Side-chain edits to a minibinder against a response regulator domain

One glutamate stood out at this site: set on a loop of the target, it was reached by both the first and third helices of the binder. The target was a response regulatory domain-containing protein from Acidobacteriota, possibly just one domain of it, and the binder was a 63-residue helical miniprotein. None of these binders was made or assayed, so every structure and binding effect is a prediction.

Target sequence: MSANGENRVTIFLVEEDDETRRPLVRNLRGDGYHVIIALDEEDALERVGGGGVSADLVLVNLVGKSAEEALVTGRRIRVHAKCDGHTPVVIVADKYGEDVEGTEANVGGNDWVLYLGEEPNQLRNLLARLLHRNGGR

Starting binder: GIVYSRAFFRALLDELRELFAGVPDDIDEEDEAALGEAANARLPWELLIAFIRFRQRERRAAQ

In silico complex, binder last:
């Protein structure tokens, strides 16, 4: 499936916070992304284990998990989905200090940990950059 | 700019919960899309990141 034209770019989202999930999905869809939604790691692995799931980016926001634990989840999703090994994995860190707020770190290959700060377009811009799109302001 | 208080996000959270109150898991696609538009109007990108950070901090404060 070519990324340059007729089909929407697909984000596979794992979002454990019930209050965040719907607004996040709607904003991503408002930016033109097709979004596959998983509620947690178990749900995500079931979806990719059934086959026929592909994604252009894996976005993971787990509650009460370390970035390392969330990376394992994201990497498992990428391995089992119909996507190449270069598909970005983006972890939204759950716990972090003020010294890293507003930054992102490449943690190997195309794996990223995002430390949310005050910039309202921080996530949006990272996704657009990794997917080669003009999605933010 | 605007500083968003905990009270602001608590009220916003209550509004979102009210918007989705009583919505069954099996609503049709048209009704789900309409609810999605209403939710997006409450938490556009301008507020969404701040809301996610609020949720993170609320969880840490509960420990």
């Amino acid at each position: 499936m070519s990324a340059n034209g007729e089909n929407r770019v697909t984000i596979f989202l794992v979002e454990e916070d019930d209050e965040t999930r719907r607004p996040l999905v709607r904003n991503l869809r408002g930016d033109g992304y097709h979004v596959i939604i998983a509620l947690d790691e178990e749900d995500a692995l079931e979806r990719v284990g059934g086959g026929g799931v592909s994604a252009d980016l894996v976005l993971v926001n787990l509650v009460g998990k370390s970035a390392e634990e969330a990376l394992v989840t994201g990497r498992r999703i990428r391995v089992h989905a119909k996507c190449d090994g270069h598909t970005p994995v983006v972890i939204v860190a759950d716990k972090y200090g003020e010294d890293v707020e507003g930054t992102e770190a490449n943690v190997g290959g195309n794996d990223w940990v995002l430390y949310l700060g005050e910039e309202p377009n921080q996530l949006r811009n990272l996704l657009a950059r990794l997917l080669h799109r003009n999605g933010g302001r | 700019g605007i500083v968003y208080s905990r009270a602001f996000f608590r009220a916003l959270l209550d509004e979102l919960r009210e918007l989705f109150a009583g919505v069954p898991d099996d609503i049709d696609e048209e009704d789900e899309a309409a609810l999605g538009e209403a939710a997006n109007a409450r938490l556009p990108w301008e507020l969404l990141i701040a809301f996610i950070r609020f949720r993170q901090r609320e969880r840490r404060a509960a420990q």

That glutamate, the target's Glu19, formed a salt bridge with binder Arg17. The binder's third helix laid Trp45, Leu48, Ile49 and Ile52 across a largely nonpolar surface that included the target's Pro23, Leu24, Leu116 and Pro120, while its arginines reached the target's Asp17, Asp94 and Glu101. This design was the first running best.

1. Changing binder asparagine 40 to methionine and leucine 43 to isoleucine left predicted binding about the same. In this loop, Met40 gave up the asparagine's hydrogen bond to the target's Asn27, and Ile43 kept a backbone bond there but left the target's Pro23. Binder Arg42 and Phe51 gained packing, perhaps in compensation. Neither edit was kept.

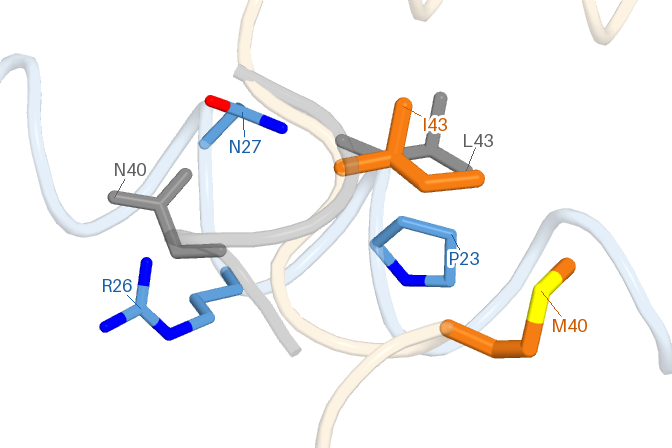
Leucine 43 to isoleucine and asparagine 40 to methionine, with old side chains in gray, new ones in orange and the target's Pro23, Arg26 and Asn27 in blue. Dashes in these pictures mark polar contacts in a single prediction; the discussion ignores those that don't recur across predictions.

2. The mutant with binder isoleucine 52 to arginine was predicted to bind far worse. The isoleucine had rested on the target's Thr20 and Leu116, and without it no reliable binding mode emerged. A long, charged side chain probably could not be accommodated on that snug, mostly nonpolar patch.

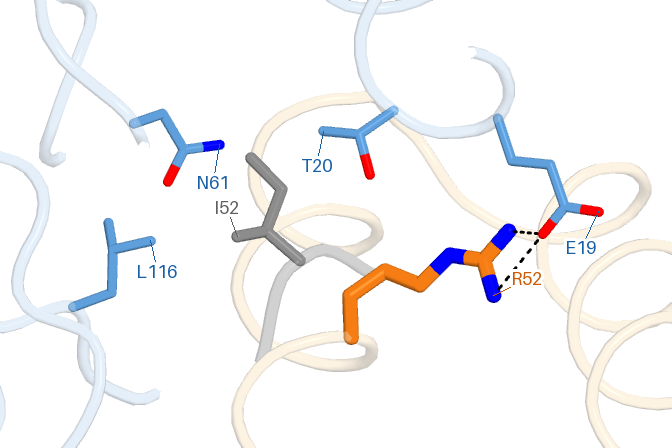
Isoleucine 52 to arginine, beside the target's Glu19, Thr20 and Leu116.

3. Binder glutamate 46 to valine, together with leucine 48 to phenylalanine, ranked worse. Val46 packed on the target's Pro120, and Phe48 reached its Thr20 while leaving its Asn27. The binder shifted, however, and its Leu13 and Arg17 let go of the target's Glu19. The larger ring may have pushed it aside, though the edits were not tested separately.

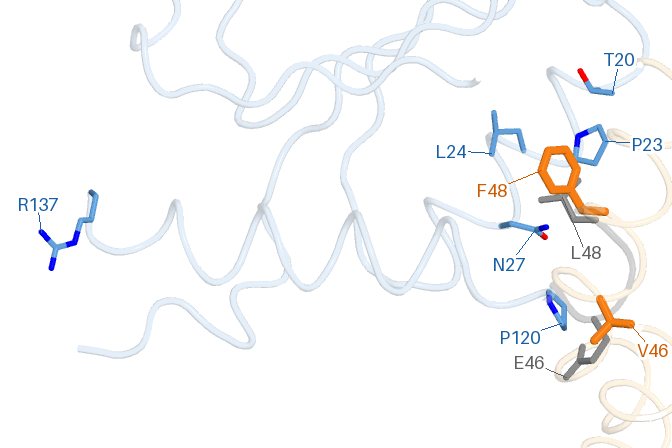
Leucine 48 to phenylalanine and glutamate 46 to valine, with the target's Thr20, Pro23, Leu24, Asn27 and Pro120.

4. With binder glutamate 32 to histidine, the modelled interaction was essentially unchanged. Neither side chain made a lasting contact from this second-helix position, so there was apparently little to gain or lose in this pose. The glutamate stayed.

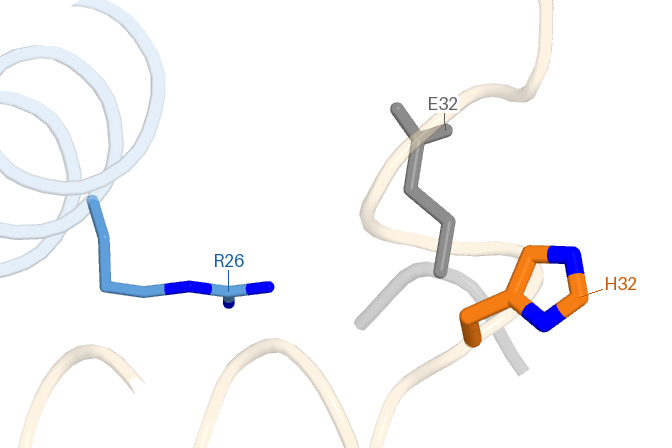
Glutamate 32 to histidine, near the target's Arg26.

5. Binder leucine 43 to glutamate and glutamine 56 to phenylalanine were together predicted to destabilize the complex. Phe56 packed widely, including on the target's Val92, Tyr96 and Leu116, but forfeited the glutamine's hydrogen bonds to Tyr96 and the Ala93 backbone. Glu43 lost the leucine's hold on the target's Pro23 and Asn27. The extra packing seemingly did not cover these losses.

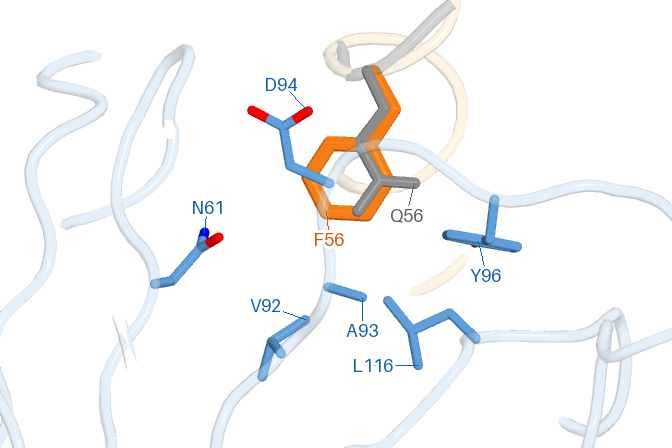
Glutamine 56 to phenylalanine, among the target's Val92, Ala93, Asp94, Tyr96 and Leu116.

6. The next mutant, binder leucine 13 to phenylalanine with asparagine 40 to aspartate, ranked level with the running best. Phe13 lay against the target's Glu19 as the leucine had, while Asp40 only grazed the target's Arg26 despite their opposite charges. Binder Trp45 lost hydrogen bonds and other residues gained packing, which may have evened out. The pair was not retained.

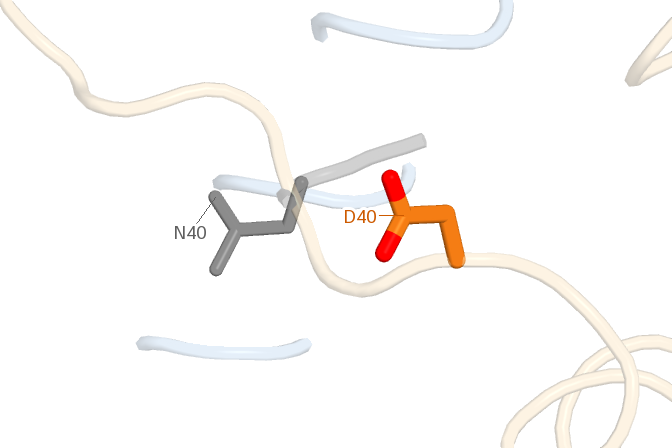
Asparagine 40 to aspartate, with the old binder overlaid on the new pose and no target residue near enough to draw.

7. Changing binder arginine 55 to tyrosine made no appreciable difference to predicted binding. The ring kept the packing on the target's Glu19 but could not form the salt bridge to its Asp17. That bridge seemed dispensable here, perhaps because binder Arg59 also paired with the same aspartate. Arg55 remained in the running best.

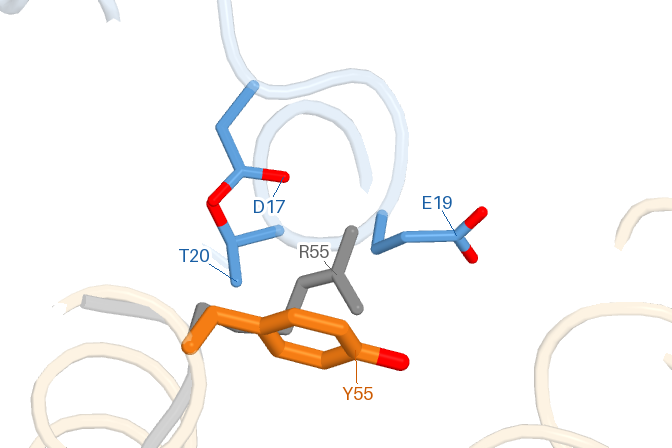
Arginine 55 to tyrosine, beside the target's Asp17, Glu19 and Thr20.

8. The modelled interaction got weaker with binder isoleucine 49 to valine and arginine 55 to asparagine. Val49 still touched the target's Leu116 and Pro120, with one carbon fewer. Asn55 hydrogen-bonded to the target's Thr20 but left its Asp17 and Glu19, and binder Leu13 and Arg17 also lost that glutamate. Either shortened side chain could have been responsible.

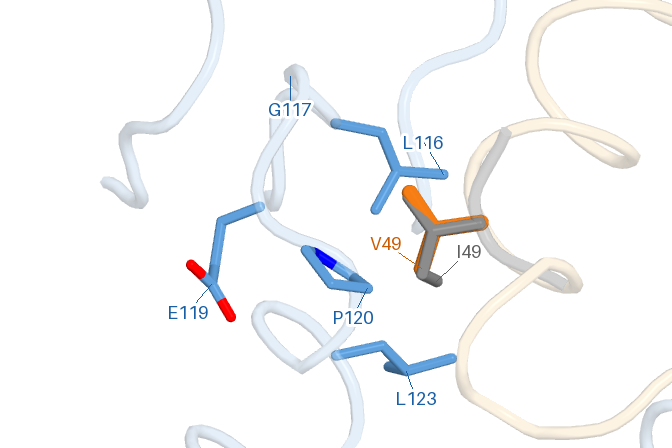
Isoleucine 49 to valine, with the target's Leu116, Pro120 and Leu123.

9. The mutant with binder phenylalanine 51 to tyrosine was predicted to bind better and became the running best. The ring still lay on the target's Glu19 and now also met its Thr20, a polar edge plausibly suited to a hydroxyl. Farther off, binder Asp26 gained a salt bridge to the target's Arg47, and Ile27 a backbone bond to its Arg29, although binder Trp45 lost hydrogen bonds. The benefit may thus have come partly from a wider rearrangement.

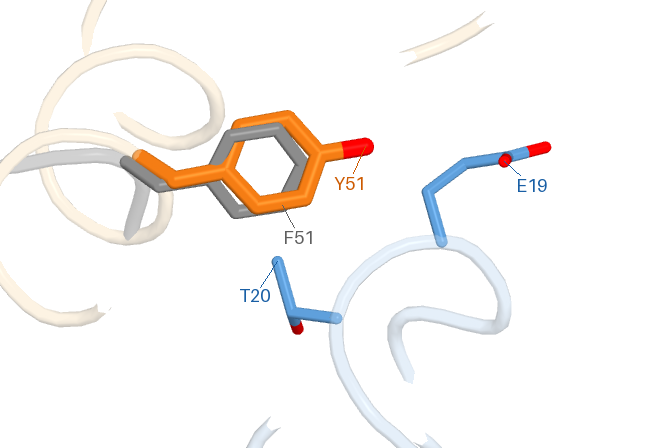
Phenylalanine 51 to tyrosine, against the target's Glu19 and Thr20.

10. Binder leucine 48 to asparagine ranked worse than the Tyr51 design. The amide hydrogen-bonded to the target's Asn27 and Leu24 backbone, but the pose moved and binder Arg17 lost its salt bridge to the target's Glu19. The binder had also moved in the Phe48 mutant, suggesting that both leucine's size and its nonpolar character helped seat the third helix.

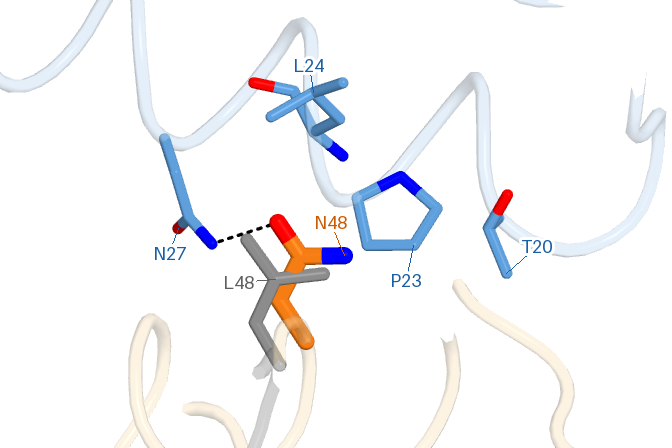
Leucine 48 to asparagine, with the target's Thr20, Pro23, Leu24 and Asn27.

11. Changing binder aspartate 25 to tryptophan weakened the modelled interaction. The indole added packing on the target's Ile37, but this loop position lost its salt bridge to the target's Arg21, and neighbouring binder Asp26 lost its own to Arg47. On so basic a surface, charge pairing probably mattered more than bulk.

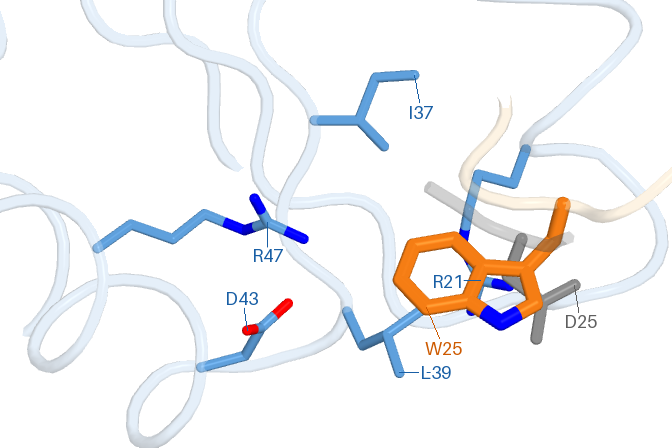
Aspartate 25 to tryptophan, with the target's Arg21, Ile37, Leu39 and Arg47.

12. Binder glutamate 32 to lysine was predicted to destabilize the complex. In the Tyr51 design, the glutamate had come to pair with the target's Arg22, Arg26 and Arg29. The lysine made no stable contact and was presumably repelled. The earlier histidine had been tolerated in a pose where this glutamate was not yet engaged.

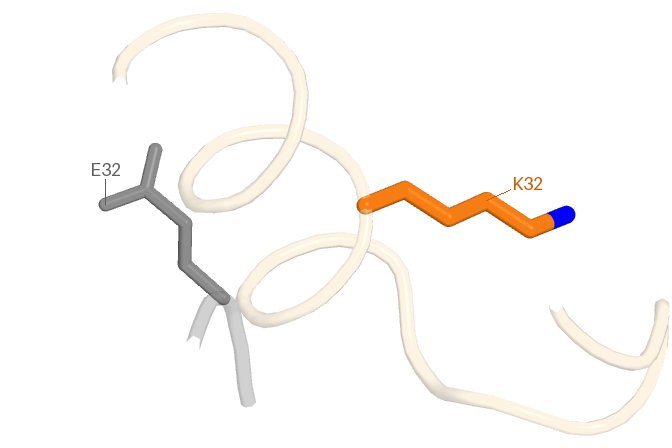
Glutamate 32 to lysine, with the old binder overlaid on the new pose and no target residue within drawing range.

13. With binder isoleucine 52 to glutamate and arginine 55 to isoleucine, the mutant ranked far worse. The original pair had covered the target's Asp17, Glu19, Thr20 and Leu116, and the mutant could not be placed with any certainty. Since arginine at binder position 52 had done the same, charge there was the likelier cause, though Ile55 may have contributed.

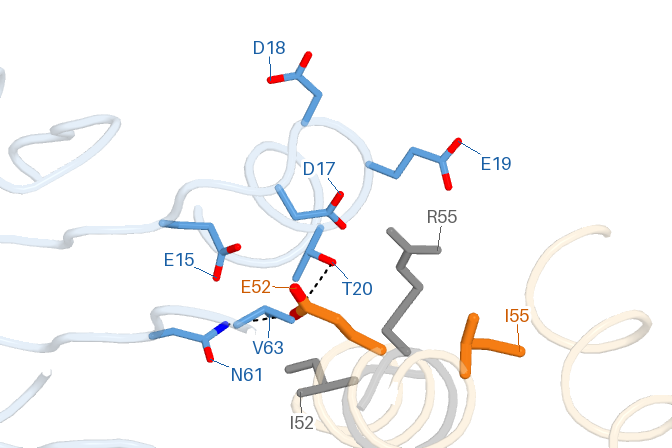
Isoleucine 52 to glutamate and arginine 55 to isoleucine, near the target's Asp17, Glu19 and Thr20.

14. Binder leucine 43 to glutamate, this time alone, was predicted to bind worse. It again lost the packing on the target's Pro23 and the backbone bond to its Asn27. A carboxylate probably preferred solvent to the proline ring, whereas a nonpolar isoleucine had been tolerated in the first mutant.

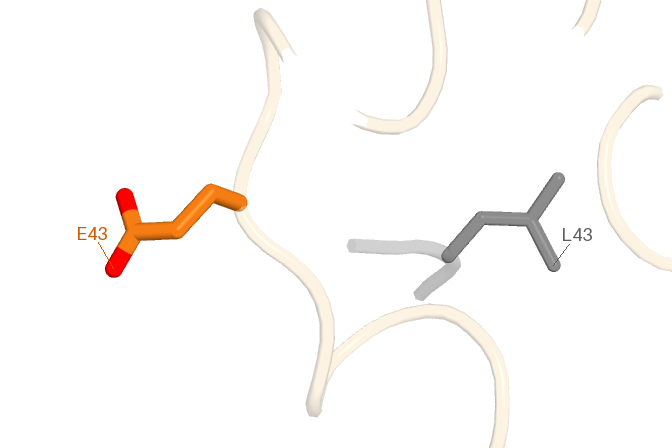
Leucine 43 to glutamate, with the old binder overlaid on the new pose and no target residue close enough to show.

15. Combining binder tyrosine 51 to glycine with glutamine 63 to leucine gave a weaker modelled interaction. Gly51 left the target's Glu19 and scarcely reached its Thr20, and the binder shifted. The terminal glutamine had only brushed the target's Lys95, so the missing ring, along with glycine's poor fit in helices, was the more plausible explanation.

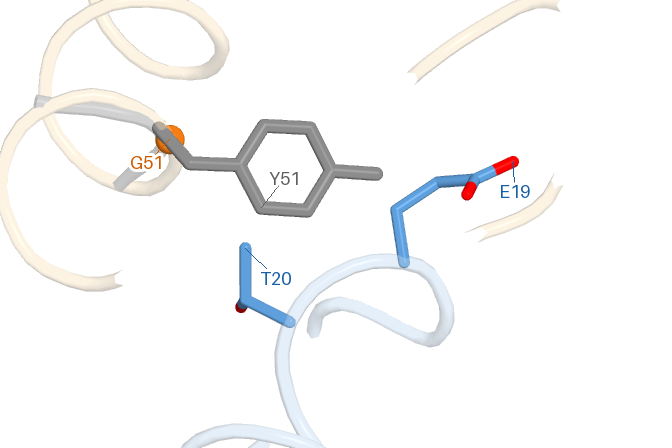
Tyrosine 51 to glycine, beside the target's Glu19 and Thr20.

16. The mutant with binder glutamate 29 to tyrosine ranked worse. From the second helix, the glutamate had formed a salt bridge with the target's Arg8 and lain against its Arg29, while the tyrosine found no steady partner. Binder Asp26 and Ile27 also lost contacts, as if this acid had helped hold the adjoining loop.

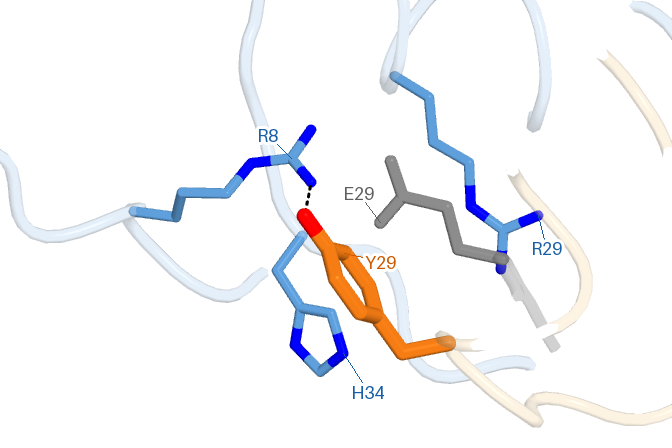
Glutamate 29 to tyrosine, with the target's Arg8, Arg29 and His34.

17. Binder glycine 1 to proline and alanine 41 to phenylalanine were predicted to stabilize the complex, and both entered the running best. Pro1 made no lasting contact. Phe41 formed a backbone hydrogen bond to the target's Arg26, which the alanine had only skimmed, and binder Phe20 and Val23 gained backbone bonds to the target's Arg22. The ring may have acted indirectly by shaping its loop, but neither edit could be credited alone.

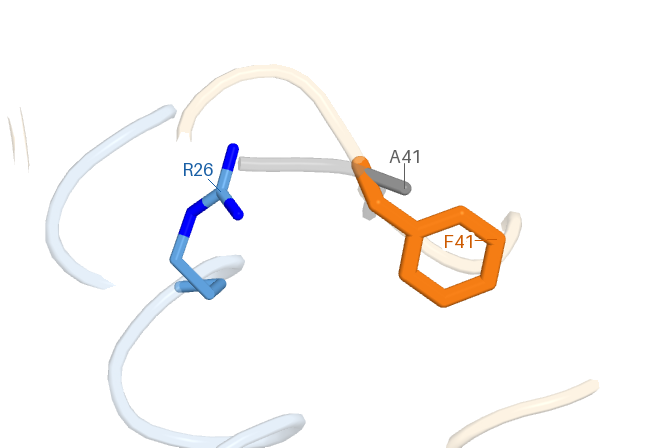
Alanine 41 to phenylalanine, beside the target's Arg26.

18. Changing binder arginine 17 to isoleucine and phenylalanine 20 to leucine was predicted to make binding far worse. Ile17 lost the salt bridge to the target's Glu19. Leu20 still touched the target's Arg22 but lost the backbone bond to it, along with the packing on Pro23 and Arg26. Together the edits probably loosened the first helix, in unknown shares.

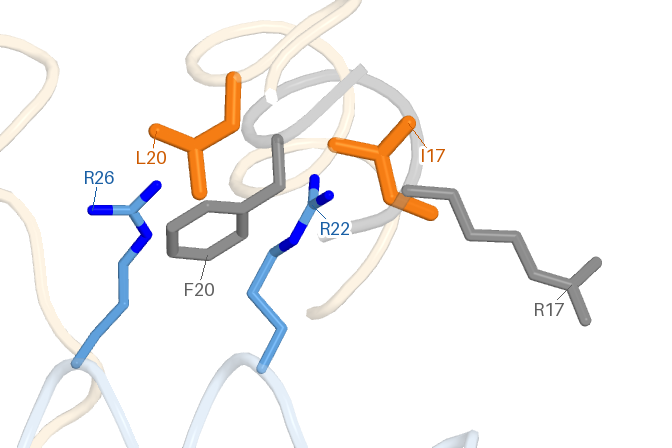
Phenylalanine 20 to leucine and arginine 17 to isoleucine, with the old binder overlaid on the new pose, near the target's Arg22 and Arg26.

The best design overall was mutant 17, carrying Pro1, Phe41 and Tyr51. It ranked far better than the start, and its interface was predicted with confidence.

Final binder: PIVYSRAFFRALLDELRELFAGVPDDIDEEDEAALGEAANFRLPWELLIAYIRFRQRERRAAQ

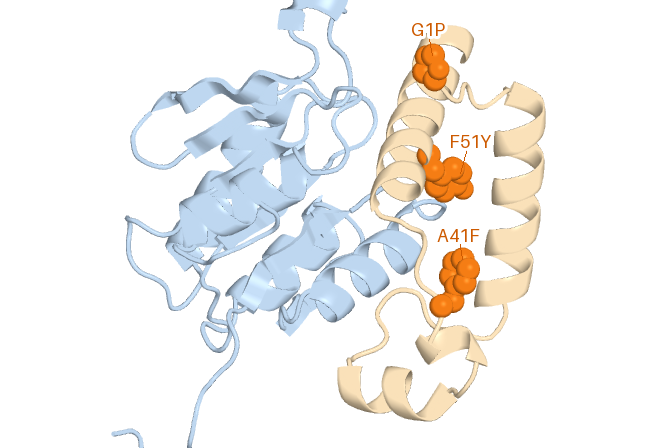
The final complex, with the target in pale blue, the binder in pale orange and the side chains that differ from the start as orange spheres.

For this target, the predictions favored a nonpolar core on the binder's third helix: Leu48 on the target's Pro23 and Leu24, and Ile52 on its Thr20 and Leu116, supported by binder Ile49 and the never-edited Trp45. At the rim they favored binder Tyr51 and Arg17 against the target's Glu19, and Phe20 against its Arg22 and Arg26. Acids at binder positions 25, 29 and 32 suited the target's arginines, while arginines late in the third helix faced its acids, although position 55 also accepted tyrosine. Binder Pro1 and Phe41 were favored as a pair.

The changes to avoid were charge at binder position 52 above all, losing Arg17 and Phe20 together, an amide at 48, an acid at 43, and replacing the engaged acids with aromatic or basic residues. Extra local contacts were not enough, since several mutants gained them, lost contacts elsewhere and were predicted to bind worse.